# Antibody Fv mutations against SufBD

The target was the SufBD protein from Eubacteriales: MEISSYIACLTGKDAKAACALTEQIAAESRDSGHWAPHLADFAALLQHKNSLVRNRGIYILAANAKWAGQEEFGILMDEFLRHITDEKPITARQCIQALPEIAAAQPGLVPRIRKMLEHADLTGYRDSMRPLLLKDIAAVLEQLP

The starting Fv, numbered sequentially along each chain, was: VH: QVQLQESGPGLVKPSETLSLTCTVSGFPITRSFVHWVRQAPGKGLEWLGVILGTGRTNYNTPFTSRLTISVDTSKNQFSLKLSSVTAADTAVYYCARRYDGALAHWGQGTLVTVSS VL: EIVLTQSPDFQSVTPKEKVTITCRASQSVRNFLHWYQQKPDQSPKLLIKHASTLESGIPSRFSGSGSGTDFTLTINSLEAEDAATYYCQQDDVAPVTFGQGTKLEIK

Nothing was measured experimentally; all structures and binding effects were predicted by computation.

## Mutant 1

With light-chain p.Val93Ile + p.Ala94Val, predicted binding was reduced relative to the starting design. In CDR-L3, Val93 had grazed target Gln70, and the Ala94 backbone had hydrogen-bonded to the same residue. The mutant could not be placed reliably on the target, so crowding by the larger side chains remained only a possibility. The starting design stayed the running best.

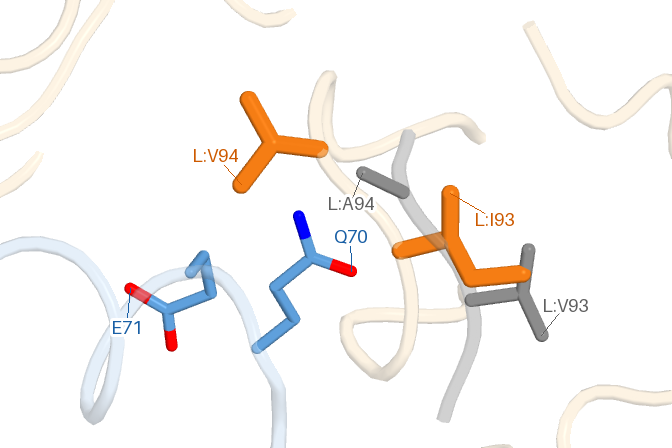
Light-chain p.Val93Ile + p.Ala94Val near target Gln70 and Glu71, with old side chains gray, new ones orange and target residues blue. These views use one predicted model apiece and draw its polar contacts as dashes; the discussion ignores those that don't recur across predictions.

## Mutant 2

Light-chain p.Val93Ile + p.Val96Ile improved predicted binding and became the running best. Like the valines before them, Ile93 brushed target Gln70 and Ile96 lay against target Glu71. Heavy-chain Asn58 gained a hydrogen bond to Glu71. The added bulk may have refined the fit around this glutamate, although neither mutation was isolated.

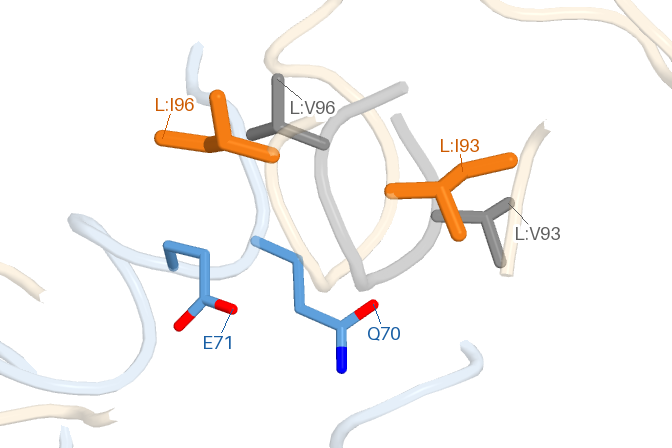
Light-chain p.Val93Ile + p.Val96Ile beside target Gln70 and Glu71.

## Mutant 3

Heavy-chain p.Asn58Asp + light-chain p.Ala94Val was predicted to be severely damaging and was discarded. Asn58, in CDR-H2, had hydrogen-bonded to target Glu71 and rested against Ile75, while Ala94 had contacted Gln70 and Glu71. No dependable model of the complex emerged. Charge repulsion and crowding by valine were both plausible causes.

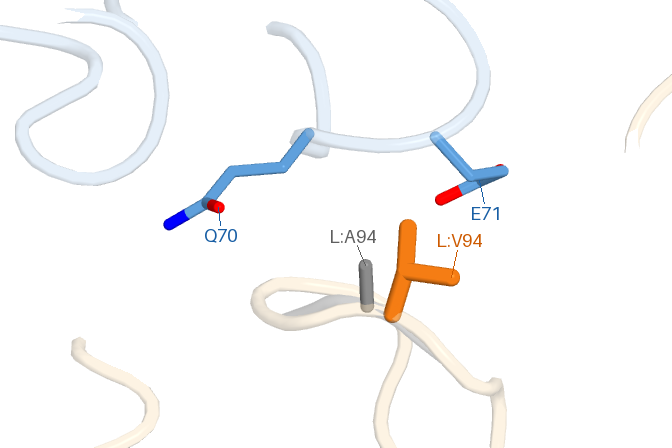
Light-chain p.Ala94Val with target Gln70 and Glu71.

## Mutant 4

Predicted affinity fell sharply with heavy-chain p.Arg31Lys + light-chain p.Ala94Val, and mutant 2 remained the running best. Arg31, in CDR-H1, had formed a salt bridge with target Asp41. Lysine kept the charge, but the binding mode was too uncertain to show whether the bridge survived. Every mutant carrying Val94 had now lacked a reliable pose, suggesting that a branched side chain fitted poorly beside target Gln70 and Glu71.

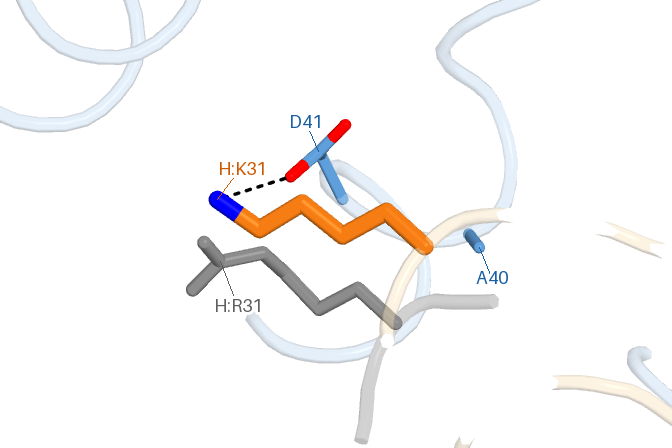
Heavy-chain p.Arg31Lys near target Ala40 and Asp41.

## Mutant 5

Light-chain p.Ala94Ser + p.Ile96Val was predicted to destabilize the complex and was not kept. Ser94 added a hydrogen bond to target Glu71 but lost alanine's contact with Gln70, and the restored Val96 scarcely reached Glu71. Heavy-chain His35 and Val50 lost their packing against target Glu72 and Ile75, respectively, and heavy-chain Asn58 lost its bond to the Glu71 backbone. The new hydrogen bond apparently did not make up for a looser fit.

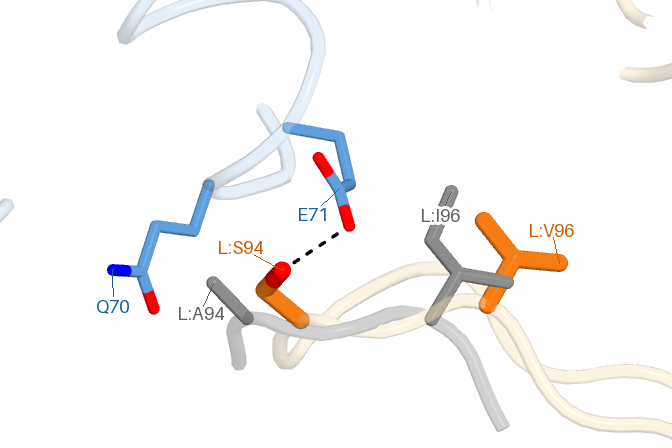
Light-chain p.Ala94Ser + p.Ile96Val beside target Gln70 and Glu71.

## Mutant 6

Heavy-chain p.Arg98Glu + light-chain p.Arg30Lys greatly reduced predicted binding and was dropped. Arg98, in CDR-H3, had formed a salt bridge with target Glu72, and Arg30, in CDR-L1, had hydrogen-bonded to the backbone of target Lys66. Glutamate might have repelled Glu72, and the shorter lysine might have missed the backbone, but there was no trustworthy pose in which to check either idea.

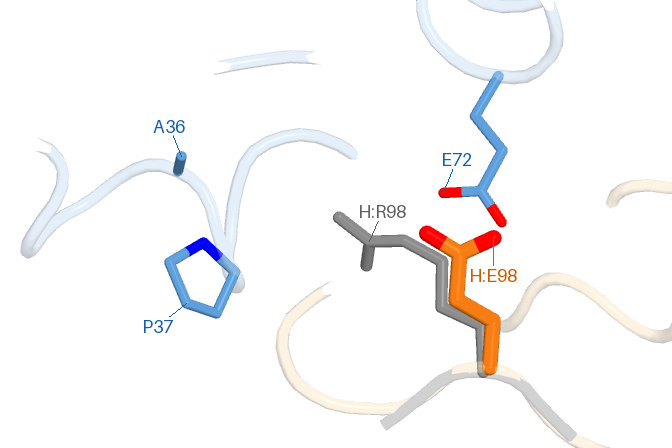
Heavy-chain p.Arg98Glu, laid onto the earlier design's pose, with target Ala36, Pro37 and Glu72.

## Mutant 7

For heavy-chain p.Arg98Lys + light-chain p.Ala94Tyr, predicted affinity fell steeply, leaving the running best as it was. Lys98 kept the salt bridge to target Glu72 and added another to Glu71. Tyr94 lay against Gln70 but lacked alanine's contact with Glu71, which now sat close to the like-charged light-chain Asp91. Heavy-chain Val50 lost contact with target Ile75, and heavy-chain Asn58 lost a hydrogen bond to Glu71. The bulky ring may have shifted this part of the interface.

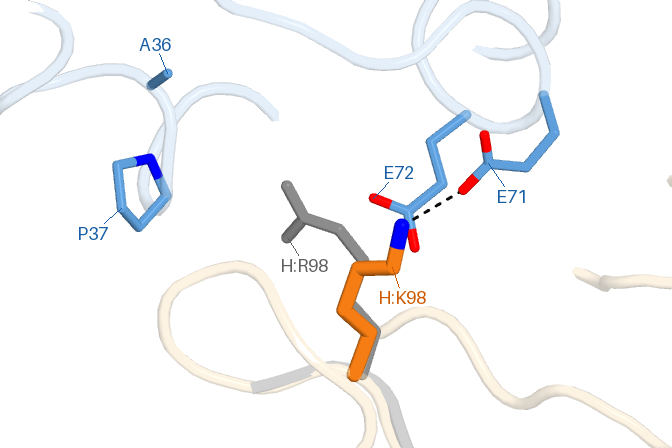
Heavy-chain p.Arg98Lys among target Ala36, Pro37, Glu71 and Glu72.

## Mutant 8

Light-chain p.Arg30Glu was predicted to be highly damaging and was rejected. Arginine's hydrogen bond to the target Lys66 backbone disappeared, and glutamate found no lasting contact. A backbone carbonyl needs a hydrogen-bond donor, which a carboxylate cannot supply. Reversing the charge against a largely acidic binding site may have added to the cost.

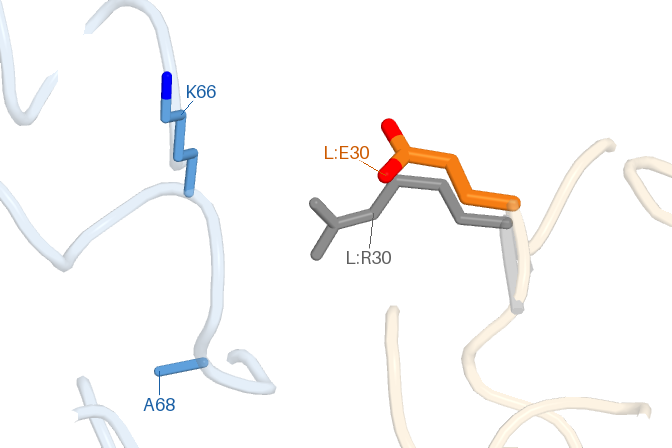
Light-chain p.Arg30Glu near target Lys66 and Ala68.

## Mutant 9

With heavy-chain p.Asp100Trp + light-chain p.Ile96Asn, predicted binding was reduced, and neither mutation was retained. In CDR-H3, Trp100 settled against target Pro37, which aspartate had only skimmed. Asn96, however, gave up most of isoleucine's contact with target Glu71. Losing that nonpolar support may have outweighed any benefit from the ring.

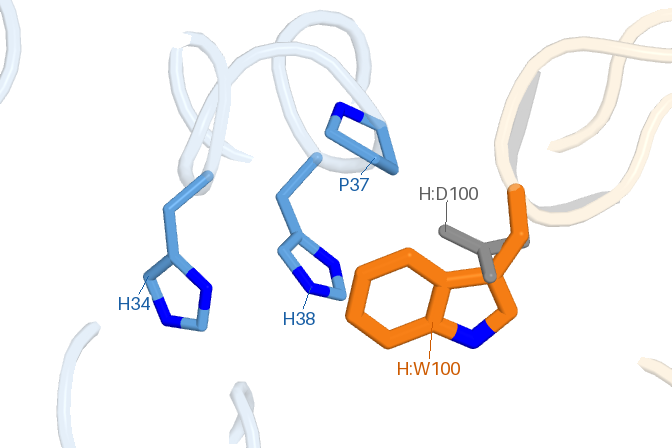
Heavy-chain p.Asp100Trp with target His34, Pro37 and His38.

## Mutant 10

Light-chain p.Asp91Asn left predicted binding essentially unchanged, so mutant 2 stayed the running best. In CDR-L3, Asp91 had made only glancing contact with target Gly69 and Gln70, whereas the neutral Asn91 rested against Glu71. Heavy-chain Arg98 gained a salt bridge to Glu71, and heavy-chain Asp100 closed in on target Pro37. These gains were perhaps offset, as heavy-chain His35 lost its packing with Glu72 and heavy-chain Asn58 lost a hydrogen bond to Glu71.

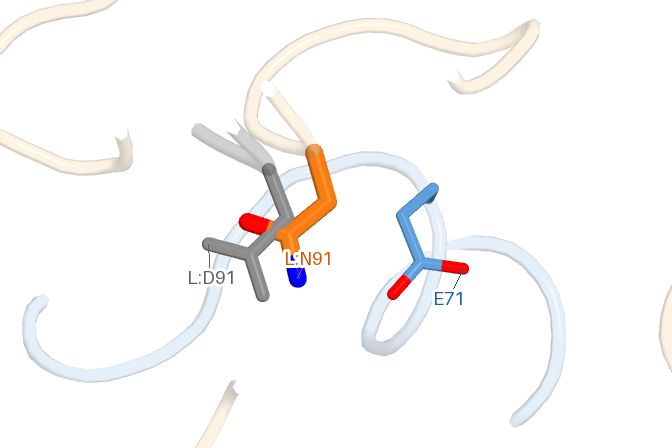
Light-chain p.Asp91Asn beside target Glu71.

## Mutant 11

Heavy-chain p.Arg98Lys + light-chain p.Arg30Thr was predicted to destabilize the complex and was set aside. Lys98 preserved the salt bridge to target Glu72, but neither it nor heavy-chain His35 still packed against that residue. Thr30 made no persistent contact, probably being too short to reach the target Lys66 backbone. Either loss could have contributed.

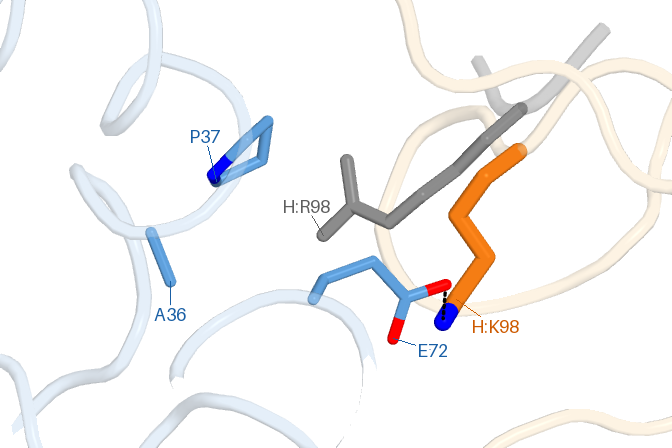
Heavy-chain p.Arg98Lys near target Ala36, Pro37 and Glu72.

## Mutant 12

Predicted affinity rose sharply with heavy-chain p.Arg98Pro, which became the running best. Proline gave up the salt bridge to target Glu72 but still nestled against it. Neighbouring heavy-chain Tyr99 and Asp100 gained packing with target Pro37, while heavy-chain Arg56 lost contact with target Ile75. Proline restricts the backbone and may have held CDR-H3 in a shape that suited this surface. The salt bridge was evidently dispensable in the model.

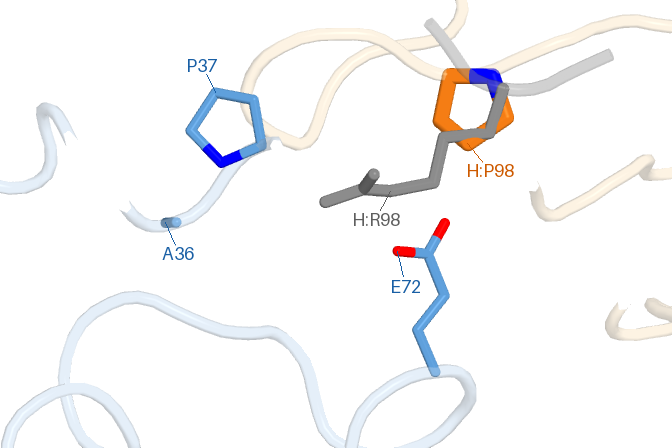
Heavy-chain p.Arg98Pro with target Ala36, Pro37 and Glu72.

## Mutant 13

Heavy-chain p.Phe33Tyr + light-chain p.Asp92Thr was predicted to destabilize the complex severely and was not carried forward. Phe33, in CDR-H1, had sat against target Glu72, Ile75 and Leu76. Asp92, in CDR-L3, had shared a backbone-to-backbone hydrogen bond with target Gln70. The mutant gave no reliable pose, so a poorly accommodated hydroxyl and a distorted CDR-L3 both remained conjectures.

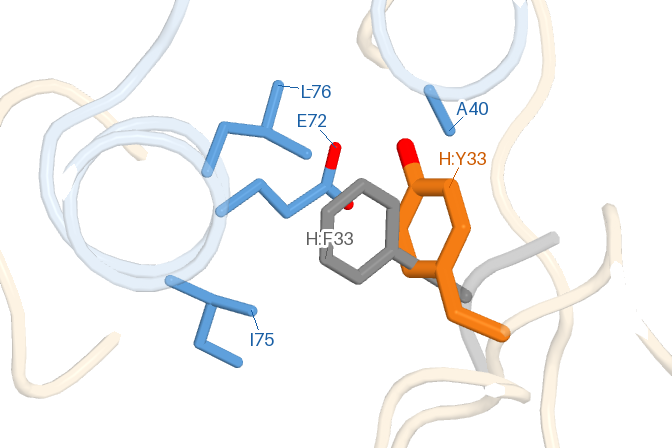
Heavy-chain p.Phe33Tyr, laid onto the earlier design's pose, with target Ala40, Glu72, Ile75 and Leu76.

## Mutant 14

With heavy-chain p.Thr57Asn + light-chain p.Arg30Gln, predicted binding was greatly reduced, and mutant 12 remained the running best. Thr57, in CDR-H2, had hardly touched target Ile75, whereas Arg30 had bonded to the target Lys66 backbone. The new contacts could not be assigned with confidence. Given mutant 8, losing the arginine seemed the likelier cause, although an effect of Asn57 was not excluded.

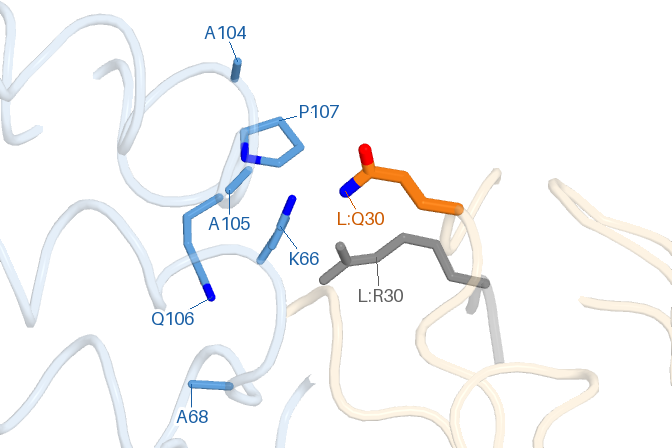
Light-chain p.Arg30Gln near target Lys66, Ala68 and Ala104 through Pro107.

## Mutant 15

Heavy-chain p.Asn58Asp + light-chain p.Asp91Asn was predicted to be advantageous and became the running best. Asp58 kept asparagine's contact with target Ile75 but exchanged hydrogen bonding to Glu71 for packing, despite their like charges. Asn91, like the aspartate it replaced, only brushed target Gly69 and Gln70, and heavy-chain Val50 gained contact with Glu71. Removing one negative charge may have compensated for adding another, but the contacts did not clearly explain the improvement.

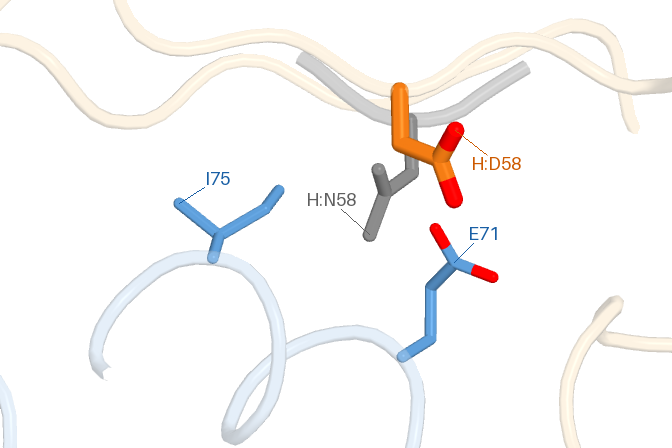
Heavy-chain p.Asn58Asp beside target Glu71 and Ile75.

## Final design

Mutant 15 was the best overall, with predicted binding greatly improved over the start. It carried heavy-chain p.Asn58Asp + p.Arg98Pro and light-chain p.Asp91Asn + p.Val93Ile + p.Val96Ile.

Its sequence was: VH: QVQLQESGPGLVKPSETLSLTCTVSGFPITRSFVHWVRQAPGKGLEWLGVILGTGRTDYNTPFTSRLTISVDTSKNQFSLKLSSVTAADTAVYYCARPYDGALAHWGQGTLVTVSS VL: EIVLTQSPDFQSVTPKEKVTITCRASQSVRNFLHWYQQKPDQSPKLLIKHASTLESGIPSRFSGSGSGTDFTLTINSLEAEDAATYYCQQNDIAPITFGQGTKLEIK

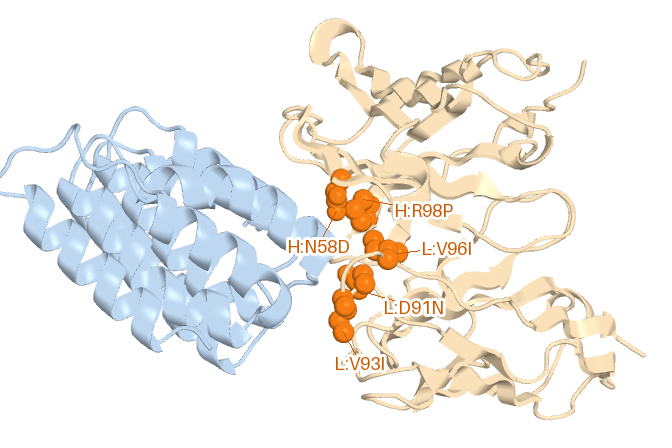
The final complex, with the target pale blue, the binder pale orange and side chains that differ from the start as orange spheres.

## What the predictions favored

The predictions favored close packing and backbone hydrogen bonds along target Lys66 to Leu76, while added salt bridges brought no evident benefit.

On the heavy-chain side, aromatic Phe33 and aliphatic Val50 and Leu52 covered target Ile75, His35 hydrogen-bonded to Glu72, and Arg31 paired with Asp41. None of these binder residues was varied alone. The clearest gain came from proline at heavy-chain 98, with the adjacent Tyr99 and Asp100 against target Pro37. Aspartate at heavy-chain 58 was favored in combination with neutral light-chain Asn91.

On the light-chain side, the models preferred arginine at 30, a long, positive donor to the target backbone at Lys66 and Ala68. Aromatic Phe32 covered target Trp67 to Gly69, and the backbones of Asp92 and Ala94 held target Gln70. A small alanine at 94 and a nonpolar isoleucine at 96, introduced together with Ile93, suited the space around target Glu71.

The predictions argued most directly against glutamate at light-chain 30. Other replacements there, larger residues at light-chain 94, smaller or polar ones at light-chain 96, and lysine or glutamate at heavy-chain 98 all accompanied reduced predicted binding, as did heavy-chain Tyr33 with light-chain Thr92. These were tried only in pairs, so their individual costs remained uncertain.